The target is a NIPSNAP protein from Microbacteriaceae.

Target sequence: MTERTFQLRHYTTVPEHFDGFVAWWARTLPPLRARHGFAVESAYGIRDRHQFIWVVSHPGDRAAFEAAERRYADAADRAAAFAGIPNWMETMDITFVDAVTTTAQEIDRQEPGEAPQ

Starting nanobody, numbered sequentially along its chain: EVQLVESGGGLVQPGGSLRLSCAASGRTDDIFYSAWFRQAPGQEREFVAGILELYGFILYADSVRGRFTNSRDNSKNTLYLQMNSLRAEDTAVYYCAATEDYYYTRTNKAEAYDYWGQGTLVTVSS

Predicted structure:
């Protein structure tokens, strides 16, 4: 069983902080999350709107994700990474999401073979 | 299982200051978001300021940024809203709100919040 739980995060920054936030996030969050068993699935900036959208995942169900998130929130390395950062955000919307398998992803999962029929 | 009680409302002149308090009971690891909303007569409840409790991140509506300060006193389990440079358009009933469930994405919408206080009236008038 390879269940994973996915959480989408949709932030709007204070306009003057967008570039600083994205730079800090890109160098800081993925390795920090990885040390705590999370994967960063994707991340996108919408520069003209000062919005940032990213997806994080963790093995297991929602309860496993929430337990890992609580441990992460209390972790010393997270506290150190977040020390002294500006108050970047106007909004922070967080939602659990379900992965949707596309036709391209189905093709990638199939072994490349000579059996087209 | 969470009770919220606001206090500190009153009458104040334009340009003045007021501090609102929101005392929470039963509030522990269960509350994920806390927020201040306000409602003027005939209007929908409007987001003012919030806190993502898990991380301590503080959020402000554009209309109050730089004038209002949202803060917590963990020893008293109390949220404060320091309101400075008050304007007539800040006149409203102010509500404290909280939710255990961060799985709703609209933290600036009243529908996201499960627990509400009774409200405290702030009137800005000469």
């Amino acid at each position: 069983m390879t269940e994973r739980t996915f959480q989408l995060r949709h932030y709007t920054t204070v306009p003057e902080h967008f570039d600083g936030f994205v730079a800090w996030w890109a160098r800081t969050l993925p390795p920090l999350r990885a040390r705590h068993g999370f994967a960063v699935e994707s991340a996108y900036g919408i520069r003209d709107r000062h919005q940032f959208i990213w997806v994080v995942s963790h093995p297991g169900d929602r309860a496993a994700f929430e337990a890992a998130e609580r441990r992460y929130a209390d972790a010393a390395d997270r506290a150190a990474a977040f020390a002294g950062i500006p108050n970047w955000m106007e909004t922070m919307d967080i939602t659990f999401v379900d992965a949707v398998t596309t036709t391209a992803q189905e093709i990638d999962r199939q072994e490349p073979g000579e059996a087209p029929q | 299982e969470v009770q919220l009680v606001e206090s500190g409302g009153g009458l104040v002149q334009p340009g003045g200051s007021l501090r609102l308090s929101c005392a929470a009971s039963g509030r522990t690891d269960d509350i994920f978001y806390s927020a201040w909303f306000r409602q003027a007569p005939g209007q929908e409840r409007e987001f003012v300021a919030g806190i993502l409790e898990l991380y301590g991140f503080i959020l402000y509506a554009d209309s109050v940024r730089g004038r209002f300060t949202n803060s917590r006193d963990n020893s008293k389990n109390t949220l404060y809203l320091q309101m400075n440079s008050l304007r007539a358009e800040d006149t409203a009933v102010y509500y404290c709100a909280a939710t255990e469930d961060y799985y709703y994405t609209r933290t600036n919408k009243a529908e996201a919040y499960d627990y509400w206080g009774q409200g405290t009236l702030v009137t800005v008038s000469s």

All structures here, and all verdicts on whether binding rises, falls or holds, are computed rather than measured.

Would Tyr102Phe + Arg106Tyr + Thr107Arg make predicted binding worse or better? Worse. In the starting binder's CDR3 loop, Tyr102 rests against target Ile94 and Phe96, Arg106 grazes target Asp93, and Thr107 hydrogen-bonds to that aspartate through both backbone and side chain. The mutant cannot be placed reliably on the target. A long arginine may fit poorly where a small hydroxyl served, but any of the mutations could be responsible. The starting design remains the baseline, the best so far.

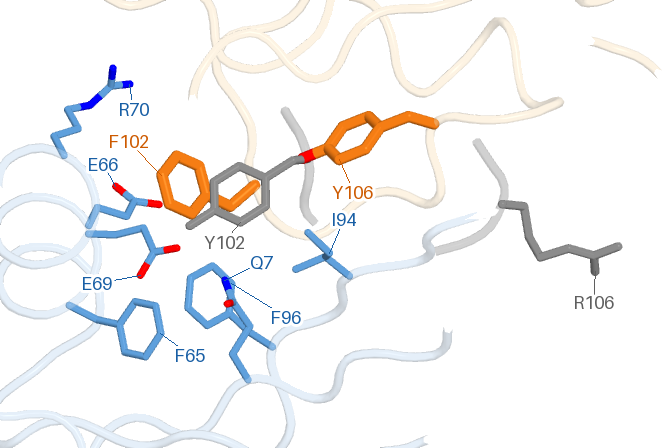
Tyr102Phe and Arg106Tyr, with old side chains in gray, new ones in orange, and target residues including Glu66, Ile94 and Phe96 in blue. The close-ups each come from a single predicted structure, whose polar contacts are dashed; the text counts only contacts that most of the models share.

Is predicted binding increased, decreased or unchanged by Tyr33Pro + Tyr103Asp? Decreased. In the baseline, Tyr33 of CDR1 hydrogen-bonds to the backbone of target Met92, while Tyr103 of CDR3 hydrogen-bonds to target Arg62 and Glu66 and leans on both, as well as on Phe96. Both rings are removed, and proline also constrains the backbone. With no dependable pose, this design alone cannot show which change matters.

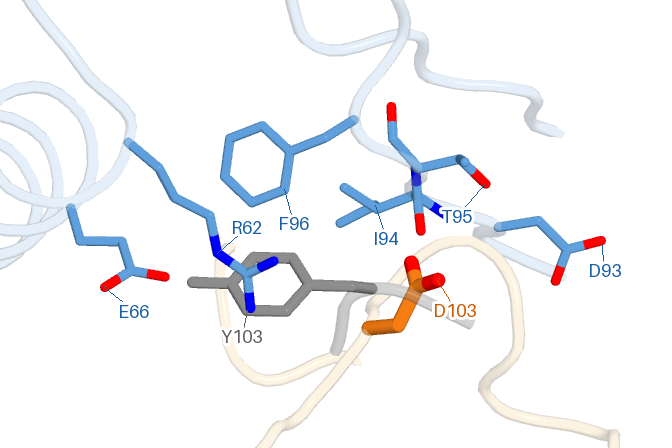
Tyr103Asp, overlaid on the earlier design's pose, near target Arg62, Glu66 and Phe96.

With Tyr103Asp alone, is the binder expected to become less sticky toward the target? No, stickier. Asp103 gives up the tyrosine's contacts with target Glu66 but still lies against Arg62 and Phe96, adding a salt bridge to the former and a hydrogen bond to the latter's backbone. A carboxylate plausibly suits the neighboring positive charge. This becomes the baseline, and it points to Tyr33Pro as the liability in the previous design.

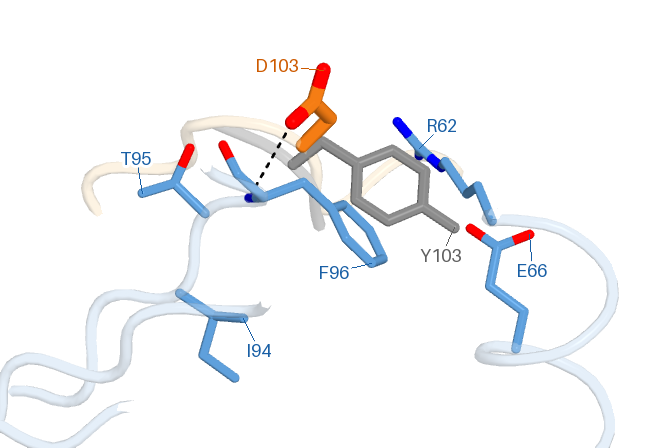
Tyr103Asp beside target Arg62, Glu66, Thr95 and Phe96.

What is the computed binding outcome of Tyr102Ser + Tyr104Gly + Thr107Ser? An improvement. Binder Tyr102 was nestled against target Glu66 and Phe96, whereas serine only brushes Ile94 and Thr95. Gly104 keeps the backbone hydrogen bond to target Thr95. Ser107 keeps its backbone bond to target Asp93 and adds side-chain bonds to Asp93 and the Met92 backbone.

Nearby, binder Asp103 trades packing against target Arg62 for a hydrogen bond to Thr95, and binder Asn108 meets target Thr91. Smaller side chains may let CDR3 settle along this target strand, though no single mutation can take the credit. All three are carried forward.

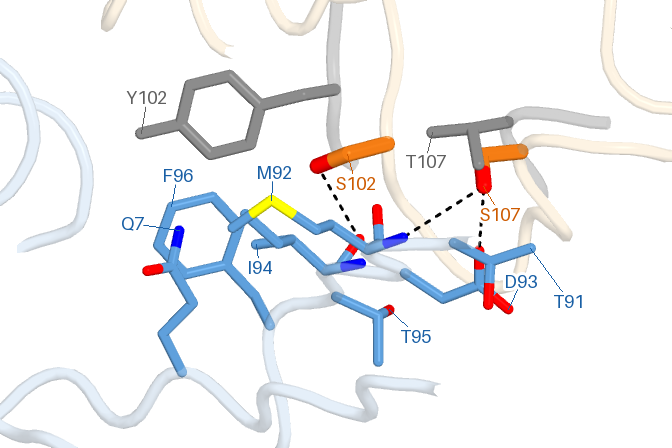
Tyr102Ser and Thr107Ser along target residues Thr91 to Phe96.

Is Tyr33Ile + Leu59His a predicted upgrade over the baseline? No, it is a large downgrade. Isoleucine lacks the hydroxyl that binder Tyr33 offers the target's Met92 backbone. In CDR2, Leu59 sits against target Met89, Thr91 and Met92, a largely nonpolar patch that may suit histidine poorly. No trustworthy pose emerges to distinguish these explanations.

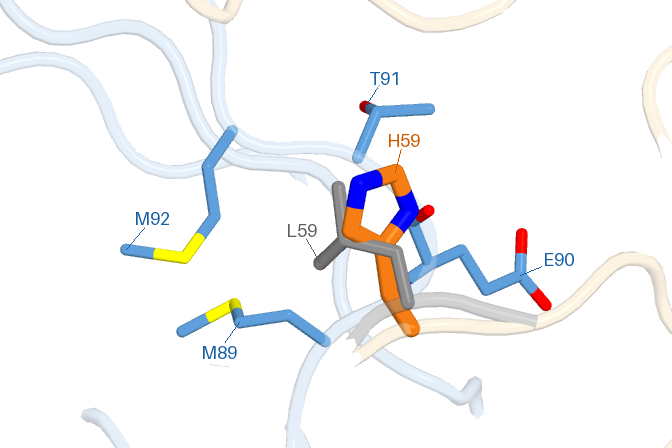
Leu59His, overlaid on the earlier design's pose, with target Met89, Thr91 and Met92.

Would Tyr55Pro + Arg106His + Ser107Ala leave the binder better or worse at binding, as modelled? Far worse. Tyr55 in CDR2 hydrogen-bonds to target Arg9 and Glu69 and lies against Glu69, Ala73 and Arg78, whereas proline offers just a backbone bond to Arg78. His106 replaces a salt bridge to target Asp93 with a backbone bond, and Ala107 loses the serine's hydrogen bonds, scarcely reaching target Met92. The binder shifts, and its new contacts, including Phe32 against target Glu66 and Arg70, apparently cannot make up for the lost polar anchors.

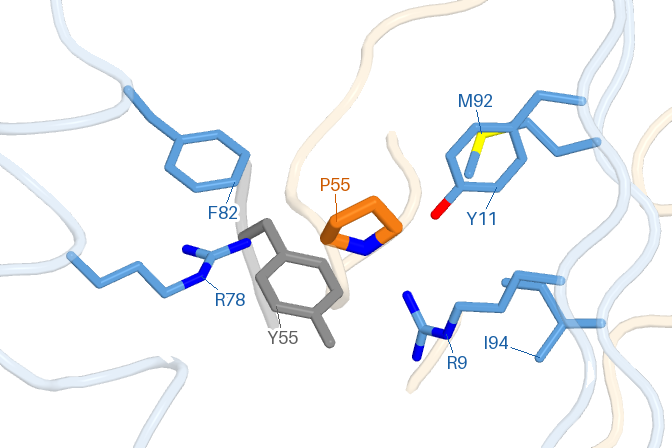
Tyr55Pro, with the old binder superimposed on the new pose, near target Arg9, Tyr11 and Arg78.

Does Gly104Ala increase computed binding, decrease it or leave it unchanged? It decreases it. The backbone of binder Gly104 hydrogen-bonds to target Thr95, while alanine makes no lasting contact. Size alone is an unlikely cause, since tyrosine made the same bond earlier. Perhaps alanine changes this loop's preferred shape without offering an interaction in return. Glycine stays.

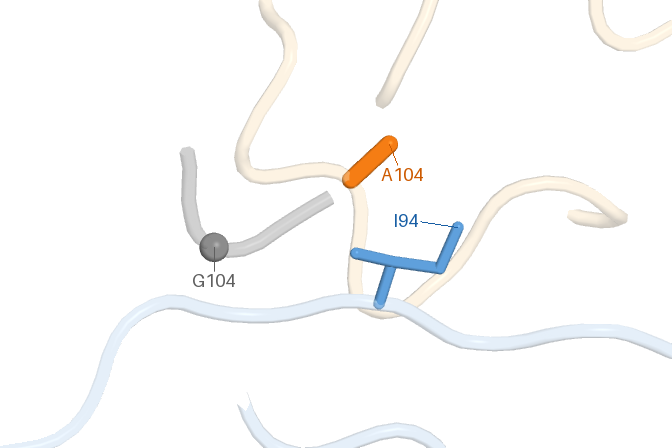
Gly104Ala near target Ile94, with the old binder superimposed on the new pose.

Does Leu52Phe + Arg106Pro + Ser107Asp make the binder less sticky in the prediction? Yes, much less. Leu52 in CDR2 ordinarily touches target Met92, Arg106 pairs with target Asp93, and Ser107 bonds to both target residues. Proline removes a positive charge and aspartate adds a negative one near Asp93, so repulsion is a reasonable guess. The mutant has no reliable pose to check it against.

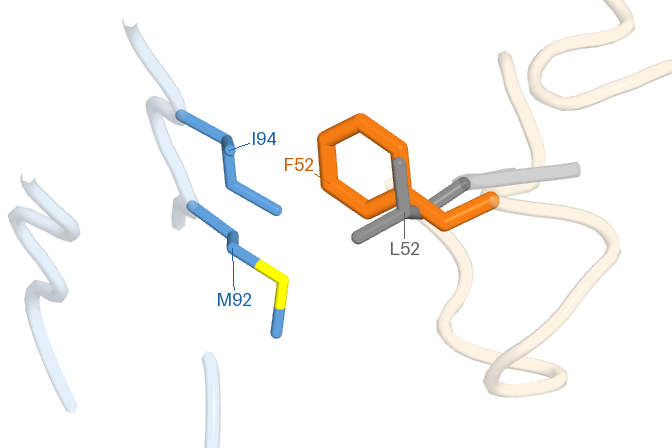
Leu52Phe with target Met92 and Ile94.

What happens to predicted binding with Leu52Tyr + Leu54Trp? It is reduced. Binder Tyr52 keeps the contact with target Met92, bonds to its backbone and reaches Ile94. Trp54, also in CDR2, covers target Glu66, Glu69 and Arg70, where leucine met Arg70 and Ala73. Other contacts appear, including a salt bridge from binder Asp30 to target Arg70, although binder Tyr33 loses its bond to Met92. The contacts do not explain the decline, so a busier interface need not be a better one.

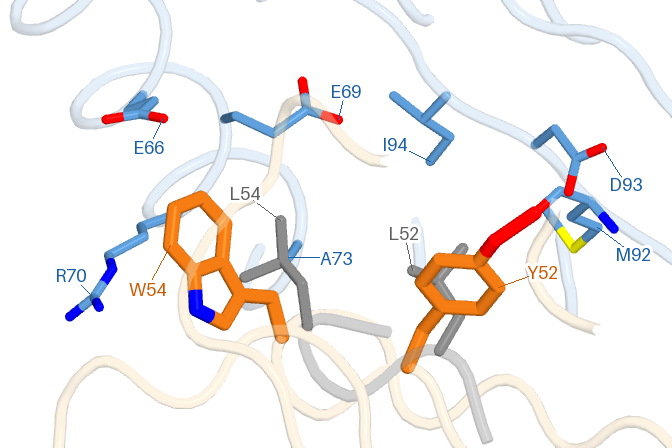
Leu54Trp and Leu52Tyr with target Glu66, Glu69, Arg70, Met92 and Ile94.

Is Leu52Trp + Tyr55Trp an upgrade for modelled binding? No, it is a downgrade. Binder Trp52 extends from target Met92 to Ile94. Trp55 lies against target Arg9, Glu69, Met92 and Ile94 and makes a backbone bond to Arg78, but the tyrosine's hydrogen bonds to Arg9 and Glu69 disappear. So do those from binder Tyr33 and Asp103 to target Met92 and Thr95, respectively. Extra aromatic bulk seems a poor exchange for these bonds, and the baseline stands.

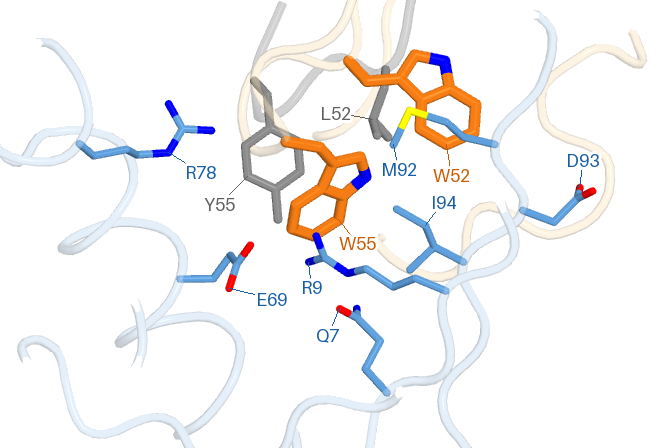
Tyr55Trp and Leu52Trp among target Arg9, Glu69, Arg78, Met92 and Ile94.

Would Tyr33Phe + Thr105Val be expected to make binding worse or better? Better. Binder Phe33 loses the bond to target Met92 and has no persistent target contact. Val105, however, presses against target Ile94 and pairs with it backbone to backbone, where threonine hardly made contact. Swapping a hydroxyl for a methyl plausibly suits that nonpolar neighbor, though neither mutation is tested alone.

Binder Gly104 also switches its backbone bond from target Thr95 to Ile94, and binder Ser102 bonds to target Glu66. Binder Tyr55 gains contact with target Tyr72 while losing its bond to Arg9, and binder Ser107 loses its backbone bond to target Asp93. Both mutations join the baseline.

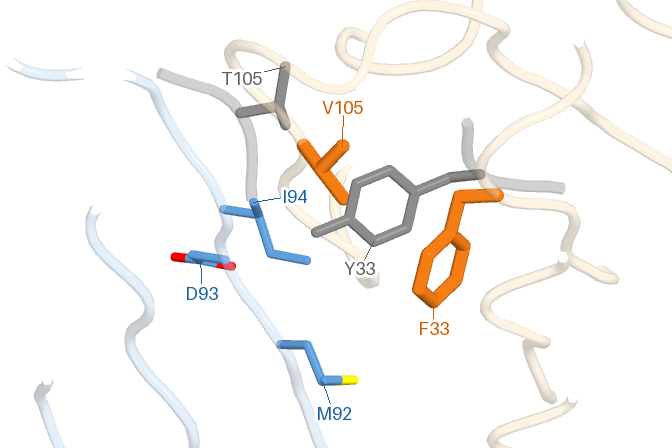
Thr105Val and Tyr33Phe with target Met92, Asp93 and Ile94.

Is computed binding increased, decreased or unchanged with Ile58Pro + Asp103Tyr? Greatly decreased. Position 58 in CDR2 only skims target Asn87 with either side chain. Tyr103 rests on target Arg62 and Phe96 and bonds to Thr95 and Phe96 through its backbone, where aspartate used its side chain. Binder Asp101 loses its salt bridge to target Arg62, and binder Val105 its packing against target Ile94. Those losses may contribute, or proline may strain CDR2.

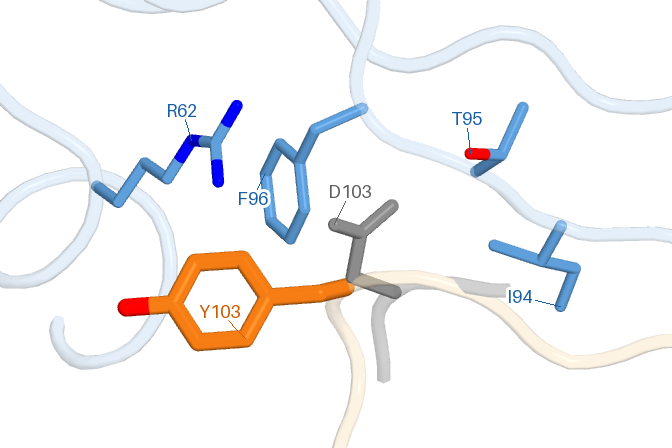
Asp103Tyr beside target Arg62, Thr95 and Phe96.

With Phe57Leu + Gly104Pro + Ser107Asp, is the binder predicted to be less sticky? Yes, far less. Phe57 in CDR2 normally nestles against target Trp88, Met89 and Met92, while binder Gly104 and Ser107 pair with the backbones of target Ile94 and Met92. Leucine offers less surface, proline has no amide hydrogen to donate, and aspartate again brings negative charge toward target Asp93. Each is a possible cause, but no credible pose is found.

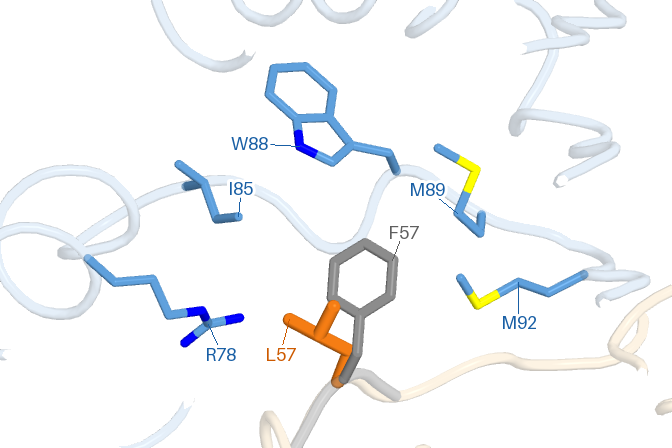
Phe57Leu, overlaid on the earlier design's pose, near target Trp88, Met89 and Met92.

What is the predicted outcome of Asp101Asn + Gly104Ser? No meaningful shift. Neutral Asn101 loses the salt bridge to target Arg62. Ser104 exchanges glycine's backbone pairing with target Ile94 for a hydrogen bond and packing with Thr95. Binder Asp103 swaps its previous contacts for backbone pairing with target Phe96, and binder Ser107 regains its backbone bond to target Asp93. Gains and losses may cancel, and the baseline is kept.

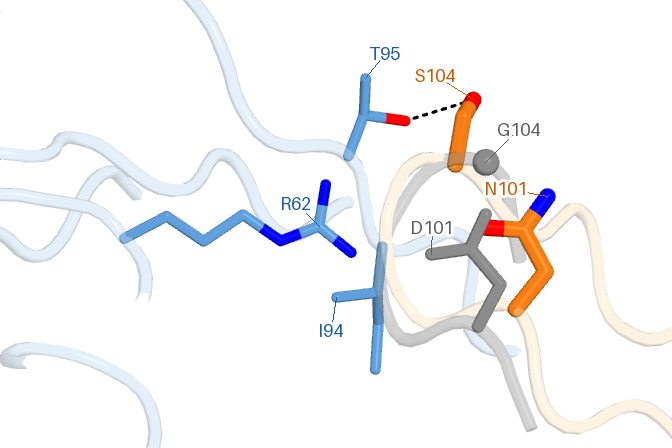
Gly104Ser and Asp101Asn with target Arg62, Ile94 and Thr95.

Does Ile58Thr + Val105Tyr upgrade the baseline's expected binding? No, it downgrades it. Binder Thr58 turns a glancing contact into hydrogen bonds with target Asn87. Tyr105 retains backbone pairing with target Ile94 but loses valine's packing there. Binder Leu59 also parts from target Thr91, and binder Ser102 loses its bond to target Glu66. A compact side chain may fit position 105 better, though the effects are not separated.

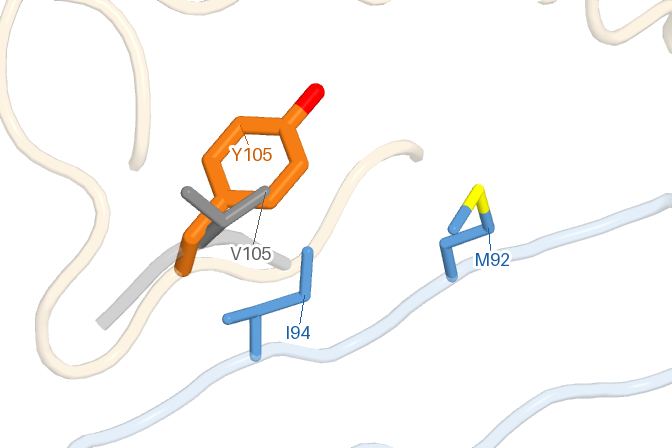
Val105Tyr near target Met92 and Ile94.

Would Asp103Tyr + Gly104Ser make modelled binding worse or better? Neither. Binder Tyr103 again lies against target Arg62 and Phe96 and replaces aspartate's side-chain bonds with backbone ones, while binder Ser104 engages target Thr95 instead of Ile94. The binder's Asp101 salt bridge and Val105 packing vanish, just as with Ile58Pro + Asp103Tyr. That earlier, steep drop therefore probably reflects the proline, unless serine compensates here.

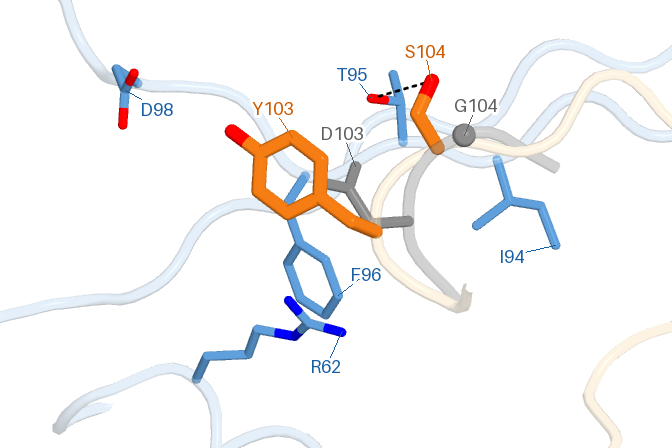
Asp103Tyr and Gly104Ser with target Arg62, Ile94, Thr95 and Phe96.

The best design overall carries Tyr33Phe + Tyr102Ser + Tyr103Asp + Tyr104Gly + Thr105Val + Thr107Ser. It is predicted to bind far better than the start, with moderate confidence in its modelled interface.

Its sequence: EVQLVESGGGLVQPGGSLRLSCAASGRTDDIFFSAWFRQAPGQEREFVAGILELYGFILYADSVRGRFTNSRDNSKNTLYLQMNSLRAEDTAVYYCAATEDSDGVRSNKAEAYDYWGQGTLVTVSS

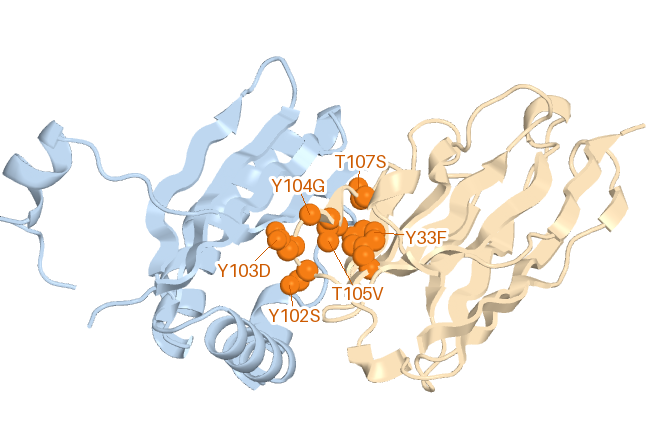
The whole final complex, with the target in pale blue, the binder in pale orange and side chains that differ from the start as orange spheres.

The predictions favor a CDR3 that runs closely along the target strand from Thr91 to Phe96, using mostly small side chains. Binder Gly104, Val105 and Ser107 pair with the strand's backbone, with valine adding nonpolar packing and serine a hydrogen-bonding hydroxyl. Binder Asp103 bonds to target Thr95 and Phe96, while binder Asp101 and Ser102 engage target Arg62 and Glu66. There is some latitude, since Asn101 or Tyr103 is tolerated alongside Ser104.

In CDR2, the predictions favor keeping the nonpolar Leu52, Phe57 and Leu59 around target Met92, and Leu54 and the hydrogen-bonding Tyr55 against the helix bearing target Glu69 and Ala73. They disfavor alanine at binder position 104. They also disfavor designs with larger aromatics at 52, 54, 55 or 105, aspartate at 107, or prolines in the binding loops, although those warnings all come from combined mutations.